# A helical minibinder for a UbiC transcription regulator-associated domain

The target is a UbiC transcription regulator-associated domain-containing protein from Pigmentiphaga sp. NML080357, possibly represented here by a single domain. Its binding site spans several strands, a helical segment and neighbouring loops. All structures and binding effects described here come from computation, and none has been measured.

Target sequence: MMRRLHSRDGHPYLAARFVLDRELFKQGPPKRFRHEATLPILHELAGKRIAQANQVMTIGSADREMAALLELPLNAPVAHVVRRAIDTSGKLIYVGEGIYRGDSVRLEIALI

Starting binder, 75 residues: MTEEEKKIKELKELKKELKKIKKSGDLSDENYVKVLTAMAELAKIVSKDQSREVSKLIFEVMVLIEEIFESESSN

Predicted starting complex, target first:
Amino acid sequence: MMRRLHSRDGHPYLAARFVLDRELFKQGPPKRFRHEATLPILHELAGKRIAQANQVMTIGSADREMAALLELPLNAPVAHVVRRAIDTSGKLIYVGEGIYRGDSVRLEIALI
Amino acid sequence: MTEEEKKIKELKELKKELKKIKKSGDLSDENYVKVLTAMAELAKIVSKDQSREVSKLIFEVMVLIEEIFESESSN
């Protein structure tokens, strides 16, 4: 599992974690995944083998850990985003989770 | 226009907008909100089972989003 914290002007805005298929991680090579975005590398290695991809976004409130990581007040709005990719053999080869600060985010949500 | 064709059109429009933001190299507050809005739009599109073609485009949109946030300068 790899973890990253993204900051802009000294202010964290994204805390991310991801898990990648072991064989694809080795092919990267592993050093690349430490310093470069994960999905672009995965696209290079296995893009033609992607059979399904999805993303789920949920609006939530920052708990104590999230608030500390993102330097937000407790219960501040955050976006929880999970991304998944499944290859043509039906194997889940990527899971990524991102927690985005939401203090200036505006989302349109259908009530039905 | 079929539901699949509508999704393909929407995904291509998302890719176009995200490529513009990536090319700018600027993650201002305005662009941050635009990228999060694009992620919400993507979530609406991917709520159902999709063809391989739609799934490939969804993945490509996800790739662009990560490029904007995780590797802005590649240094």

The binder initially lays helix 2 across target Gln55, Met57 and Tyr100, and helix 3 along target Leu39, His43 and Ala53. Each step changes the binder and is compared with the reference, the best design up to that point.

1. With V33A and E72Y, predicted affinity increases. Binder Val33, in helix 2, only grazes target Ser104, and Ala33 lies just as lightly against target Val105, Arg106 and Leu107. In helix 3, Glu72 has no lasting partner, whereas Tyr72 brushes target Ser7 and Tyr13. Next to it, binder Ser73 gains contact with target His6 and a hydrogen bond to target Tyr13. A better-seated C-terminal end may explain the gain, although the two changes cannot be separated. Both enter the reference.

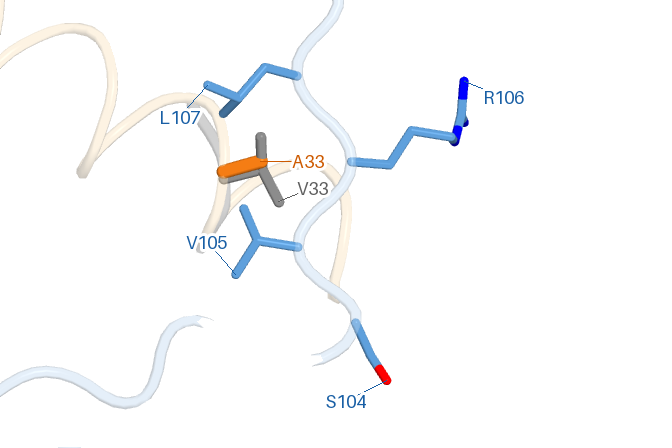
V33A beside target Ser104, Val105, Arg106 and Leu107, with the old side chain gray, the new one orange and the target's residues blue. Throughout, dashed lines are the polar contacts of just the one model drawn; some don't hold up in repeat predictions, and the text doesn't count them.

2. E66D leaves predicted affinity about the same. Binder Glu66, in helix 3, hydrogen-bonds to the backbone of target Thr38 and Leu39. The shorter Asp66 keeps the Leu39 bond, gives up the Thr38 bond and forms a salt bridge with target Arg83. These effects plausibly offset each other, and the reference retains glutamate.

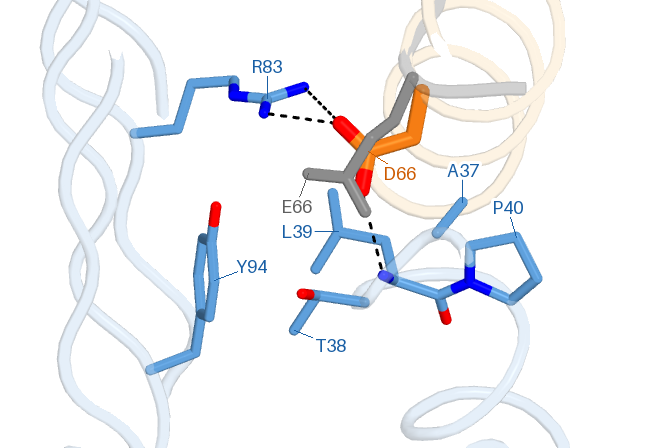
E66D with target Thr38, Leu39, Arg83 and Tyr94.

3. Y32I and K56N give a far poorer predicted binder. Binder Tyr32, in helix 2, rests against target Tyr13 and Val105 and hydrogen-bonds to the backbone of target Arg101. Isoleucine has neither ring nor hydroxyl, and it contacts only target Arg8. Position 56, in helix 3, skims target Ile50 as either lysine or asparagine. The lost tyrosine contacts are the likelier cause, and neither change is kept.

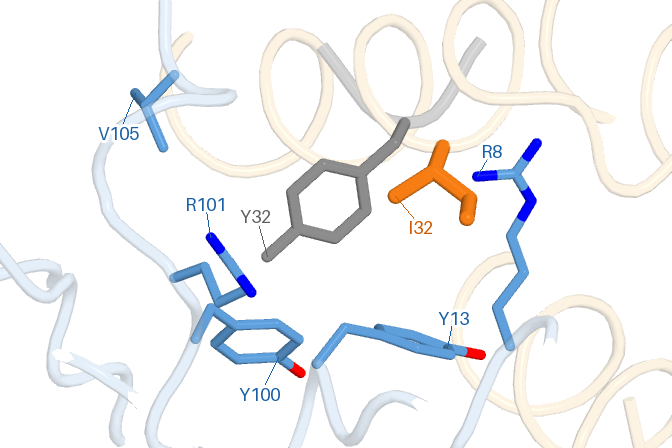
Y32I among target Arg8, Tyr13, Tyr100, Arg101 and Val105.

4. Predicted affinity decreases with S28D, Y32F and R52I. Binder Phe32 keeps a ring against target Tyr13 and meets target Tyr100, but it loses the Val105 contact and has no hydroxyl for the Arg101 backbone. The backbone hydrogen bond from binder loop position 28 to target Arg8 also goes. In helix 3, Ile52 still touches target Ala51 but lacks the arginine's bond to the backbone of target Lys48, which binder Lys56 takes over. Any of these losses could contribute, and the reference stands.

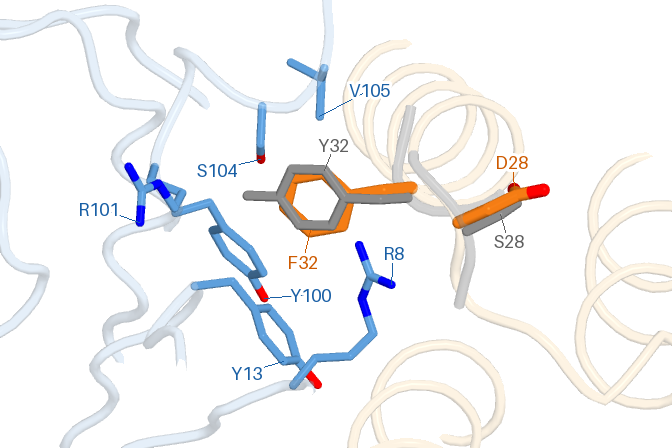
Y32F and S28D near target Arg8, Tyr13, Tyr100 and Arg101.

5. A33G, F59Q and E60S cause a large decrease in predicted affinity. Binder Phe59, in helix 3, fills a mostly hydrophobic pocket lined by target Leu39, Leu42, His43, Ile50, Ala53 and Ala85. Gln59 reaches only His43 and Ile50, and its new hydrogen bond to the Ile50 backbone seems poor compensation for the buried ring. Binder positions 33 and 60 have little contact before or after, though glycine may weaken helix 2. The underfilled pocket is the leading suspect, and all three changes are dropped.

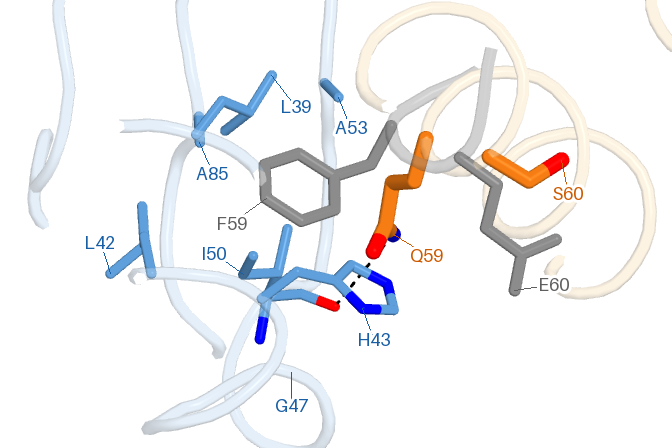
F59Q and E60S with target Leu39, Leu42, His43, Ile50, Ala53 and Ala85.

6. A43G makes no appreciable difference to predicted affinity. Binder Ala43, in helix 2, sits at the edge of contact with target Gln55, Val56 and Met57, and glycine only grazes Gln55. The alanine's methyl group apparently contributes little. Alanine stays in the reference.

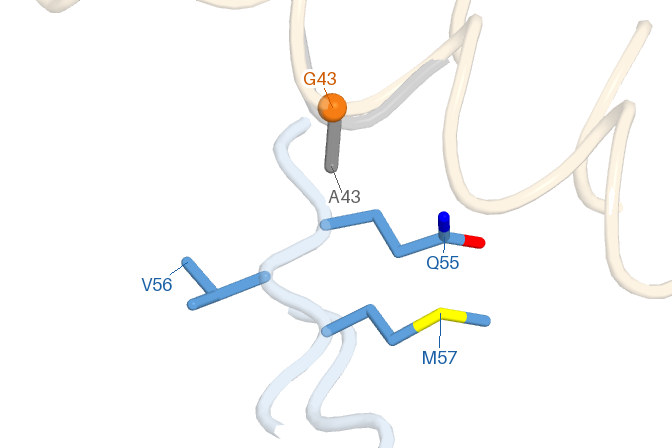
A43G opposite target Gln55, Val56 and Met57.

7. The pair M39G and K56Q yields a poorer predicted binder. Binder Met39, in helix 2, lies against target Gln55, Met57 and Tyr100. Glycine preserves the backbone hydrogen bond to Gln55 but none of the side-chain packing. Binder Gln56, replacing a lysine that hardly meets the target, adds a bond to the backbone of target Ile50. The lost packing and glycine's low helix propensity probably outweigh it, and the reference is unchanged.

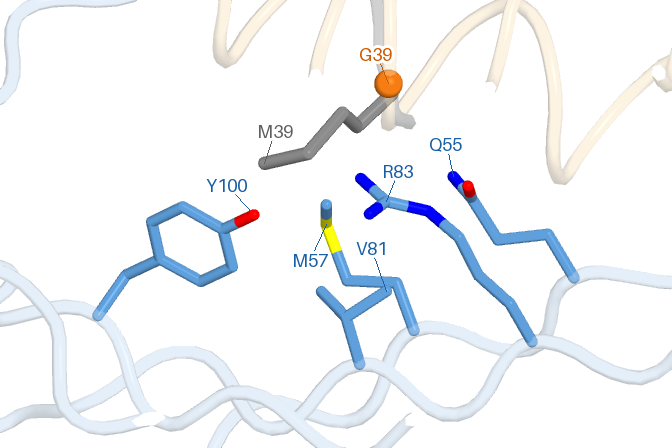
M39G with target Gln55, Met57 and Tyr100.

8. With A43T, the design is a better predicted binder. Where alanine made only glancing contact, binder Thr43 hydrogen-bonds to target Gln55 and to the backbone of target Met57, and it nestles against target Val56. Binder Met39 loses its packing against Gln55, evidently at a tolerable cost. Threonine seems to suit this strand by offering both a hydroxyl for its polar groups and a methyl for close contact. The change is carried forward.

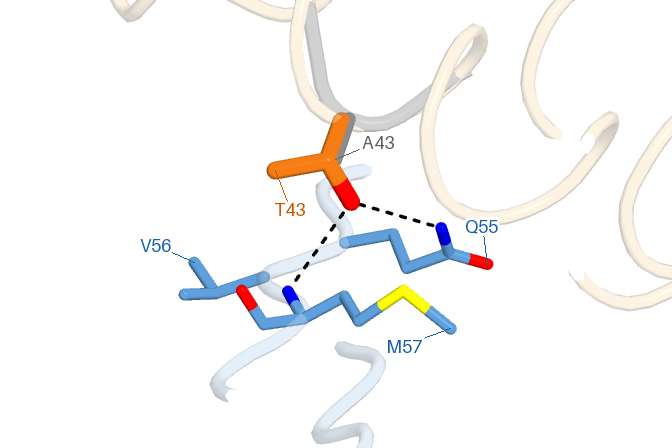
A43T opposite target Gln55, Val56 and Met57.

9. Predicted affinity decreases sharply with L36P and V46P. Binder Leu36, in helix 2, covers target Met57, Tyr100 and Leu107, whereas Pro36 contacts only target Ser104. In the following loop, Pro46 loses the valine's contact with target Asn54. Binder Tyr32 also loses its bond to the backbone of target Arg101. Proline lacks the amide hydrogen that a helix needs, so the damage may include distortion of helix 2. Neither proline is adopted.

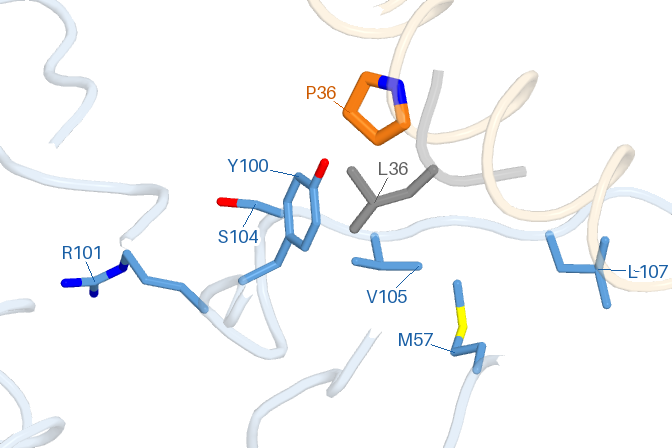
L36P near target Met57, Tyr100, Ser104 and Leu107.

10. Y32W, M39Y and E66P together make a much poorer predicted binder. The complex is too uncertain for new contacts to be assigned. In the reference, binder Tyr32 bonds to the backbone of target Arg101, Met39 lies against target Met57 and Tyr100, and Glu66 bonds to the backbone of target Thr38 and Leu39. Bulkier rings may crowd the first two sites and proline may disrupt helix 3, but the blame cannot be apportioned. The reference stands.

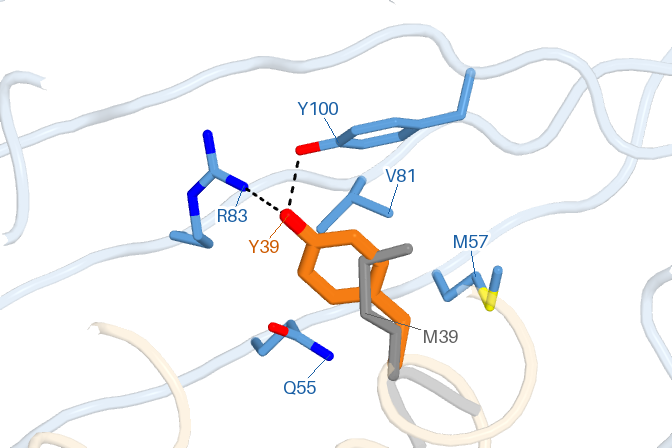
M39Y with target Gln55, Met57, Val81, Arg83 and Tyr100.

11. T43V brings a large decrease in predicted affinity. Valine has nearly the shape of threonine, with a methyl in place of the hydroxyl. Binder Val43 touches target Met57 but loses the hydrogen bonds to target Gln55 and the Met57 backbone, along with the contact with target Val56. Together with steps 6 and 8, this suggests that the hydroxyl is what makes threonine valuable, and that nonpolar bulk alone suits the spot badly. Thr43 remains.

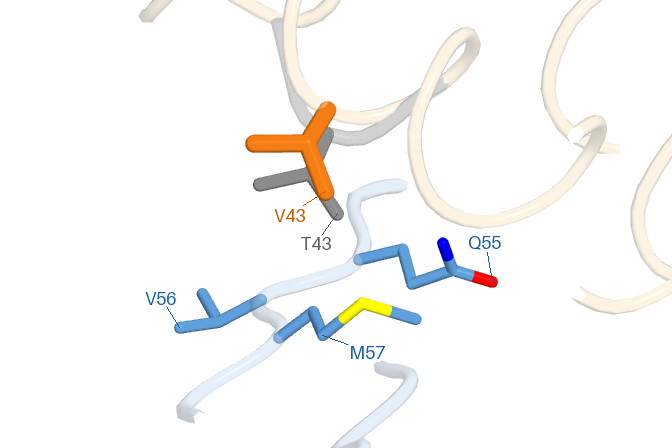
T43V opposite target Gln55, Val56 and Met57.

12. E66M is a poorer predicted binder than the reference. Binder Glu66 lies along target Ala37 to Pro40 and bonds to the backbone of target Thr38 and Leu39. Methionine keeps only a nonpolar contact with Leu39. Since aspartate is tolerated in step 2, the carboxylate appears to matter more than side-chain length, as would be expected near the exposed amides at the start of a target helix. Glutamate is retained.

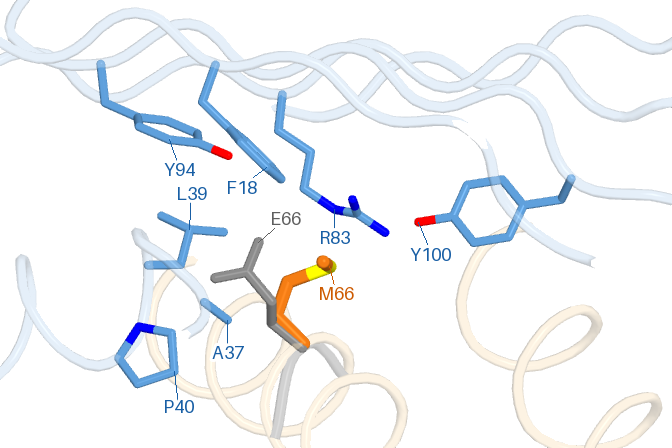
E66M with target Ala37, Leu39, Pro40, Arg83 and Tyr94.

13. K48E, F69M and S74D increase predicted affinity. In the binder's tail, Ser74 has no persistent partner, whereas Asp74 pairs backbone to backbone with target Ser7, lies against target Arg8 and bonds to the backbone of target Asp9, despite the like charge there. Binder Ser73 trades its earlier hydrogen bonds for ones involving the Ser7 backbone and, through its own backbone, target Tyr13. Met69, in helix 3, reproduces the phenylalanine's contacts with target Tyr13, Leu14 and Tyr100. Loop residue Glu48 just reaches target Gln52, where lysine had no regular contact. Anchoring of the tail is a plausible explanation, though no change is tested alone. All three join the reference.

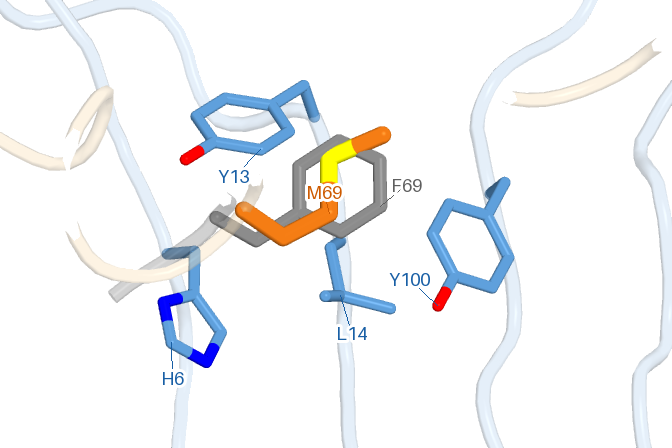
F69M among target His6, Tyr13, Leu14 and Tyr100.

14. With V54R and E66D, predicted affinity is essentially unchanged. Binder position 54, in helix 3, stays clear of the target as either residue. Binder Asp66 keeps the glutamate's bonds to the backbone of target Thr38 and Leu39 and the salt bridge with target Arg83 seen in this reference. It loses a bond to target Tyr94 but adds contact with target Ala37 and Pro40. Again either acid seems to serve, and the reference stays as it is.

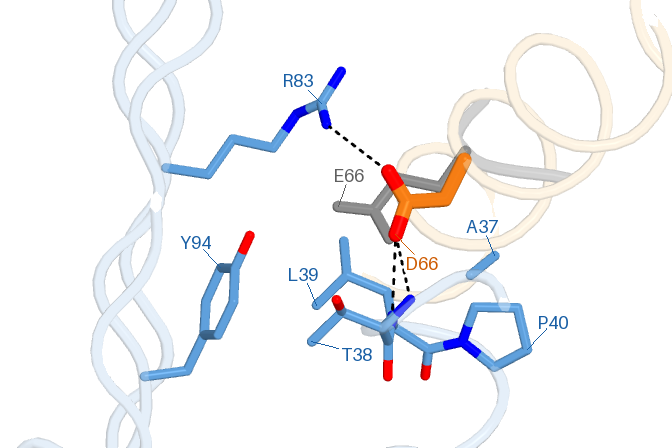
E66D with target Ala37, Thr38, Leu39, Pro40, Arg83 and Tyr94.

15. L42Y decreases predicted affinity markedly. Binder Leu42, in helix 2, leans on target Gln55, and tyrosine keeps that contact and adds a hydrogen bond. Elsewhere, however, binder Thr43 loses its bond to the backbone of target Met57, binder Met62 leaves target Leu39, and binder Glu66 loses its bond to target Tyr94. The larger ring probably shifts both helices, so that one new bond comes at the expense of established contacts. Leucine is kept.

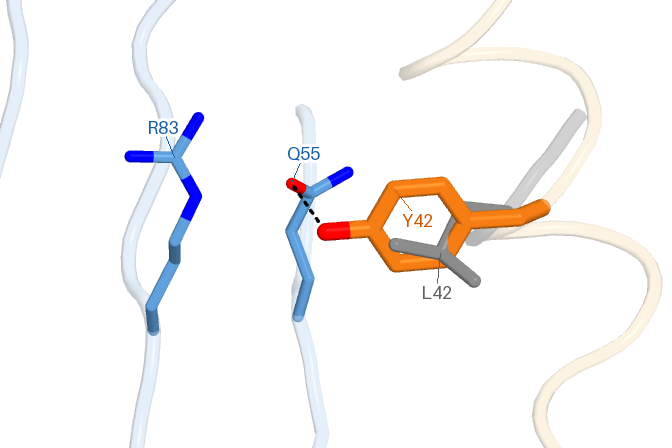
L42Y beside target Gln55 and Arg83.

16. Restoring three starting residues, through A33V, T43A and D74S, gives a far poorer predicted binder. Binder Ala43 cannot make the threonine's bonds to target Gln55 and the Met57 backbone, and binder Ser74 lets go of target Ser7, Arg8 and Asp9. Position 33 remains marginal, near target Val105. The result agrees with the value of Thr43 seen in steps 8 and 11, but it does not isolate the share of Asp74 or Ala33. The reference is retained.

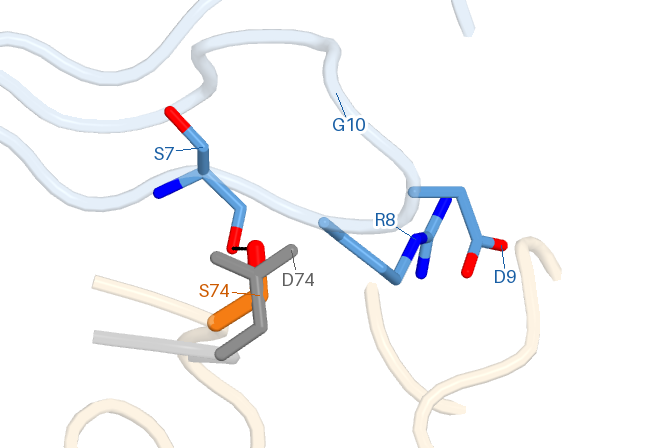
D74S beside target Ser7, Arg8, Asp9 and Gly10.

The best design overall is the one from step 13, carrying V33A, A43T, K48E, F69M, E72Y and S74D. It is a far better predicted binder than the starting design, and its interface is modelled with confidence.

Final binder: MTEEEKKIKELKELKKELKKIKKSGDLSDENYAKVLTAMAELTKIVSEDQSREVSKLIFEVMVLIEEIMESYSDN

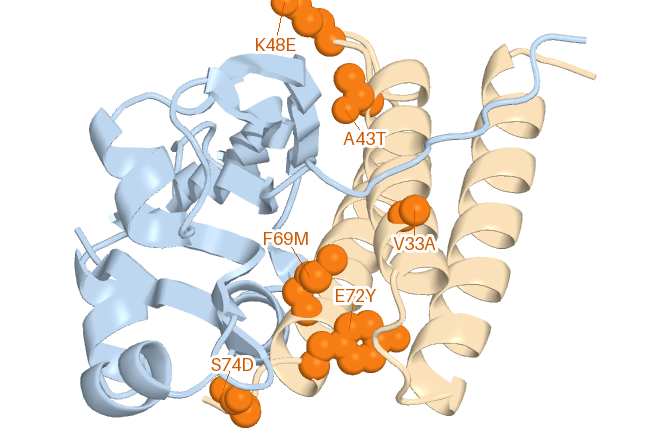
The final complex, with the target pale blue, the binder pale orange and the side chains that differ from the start as orange spheres.

For this target, the predictions favor hydrophobic packing flanked by hydrogen bonds to the target's backbone. Single changes give the clearest guidance. Binder position 43 does best with threonine, whose hydroxyl reaches target Gln55 and the Met57 backbone. Position 66 calls for glutamate or aspartate facing target Thr38, Leu39 and Arg83, and position 42 prefers leucine to the bulkier tyrosine.

Combined changes, less conclusively, favor binder Phe59 in the pocket around target Leu39 and Ile50, binder Tyr32 between target Tyr13 and the Arg101 backbone, and binder Leu36 and Met39 over target Tyr100. Position 69 accommodates methionine or phenylalanine, and a tail bearing Asp74 can follow target Ser7 to Asp9. The predictions argue against nonpolar replacements for Thr43 or Glu66, stripping side chains from the hydrophobic contacts, crowding helix 2 with larger rings, and placing proline within either contacting helix.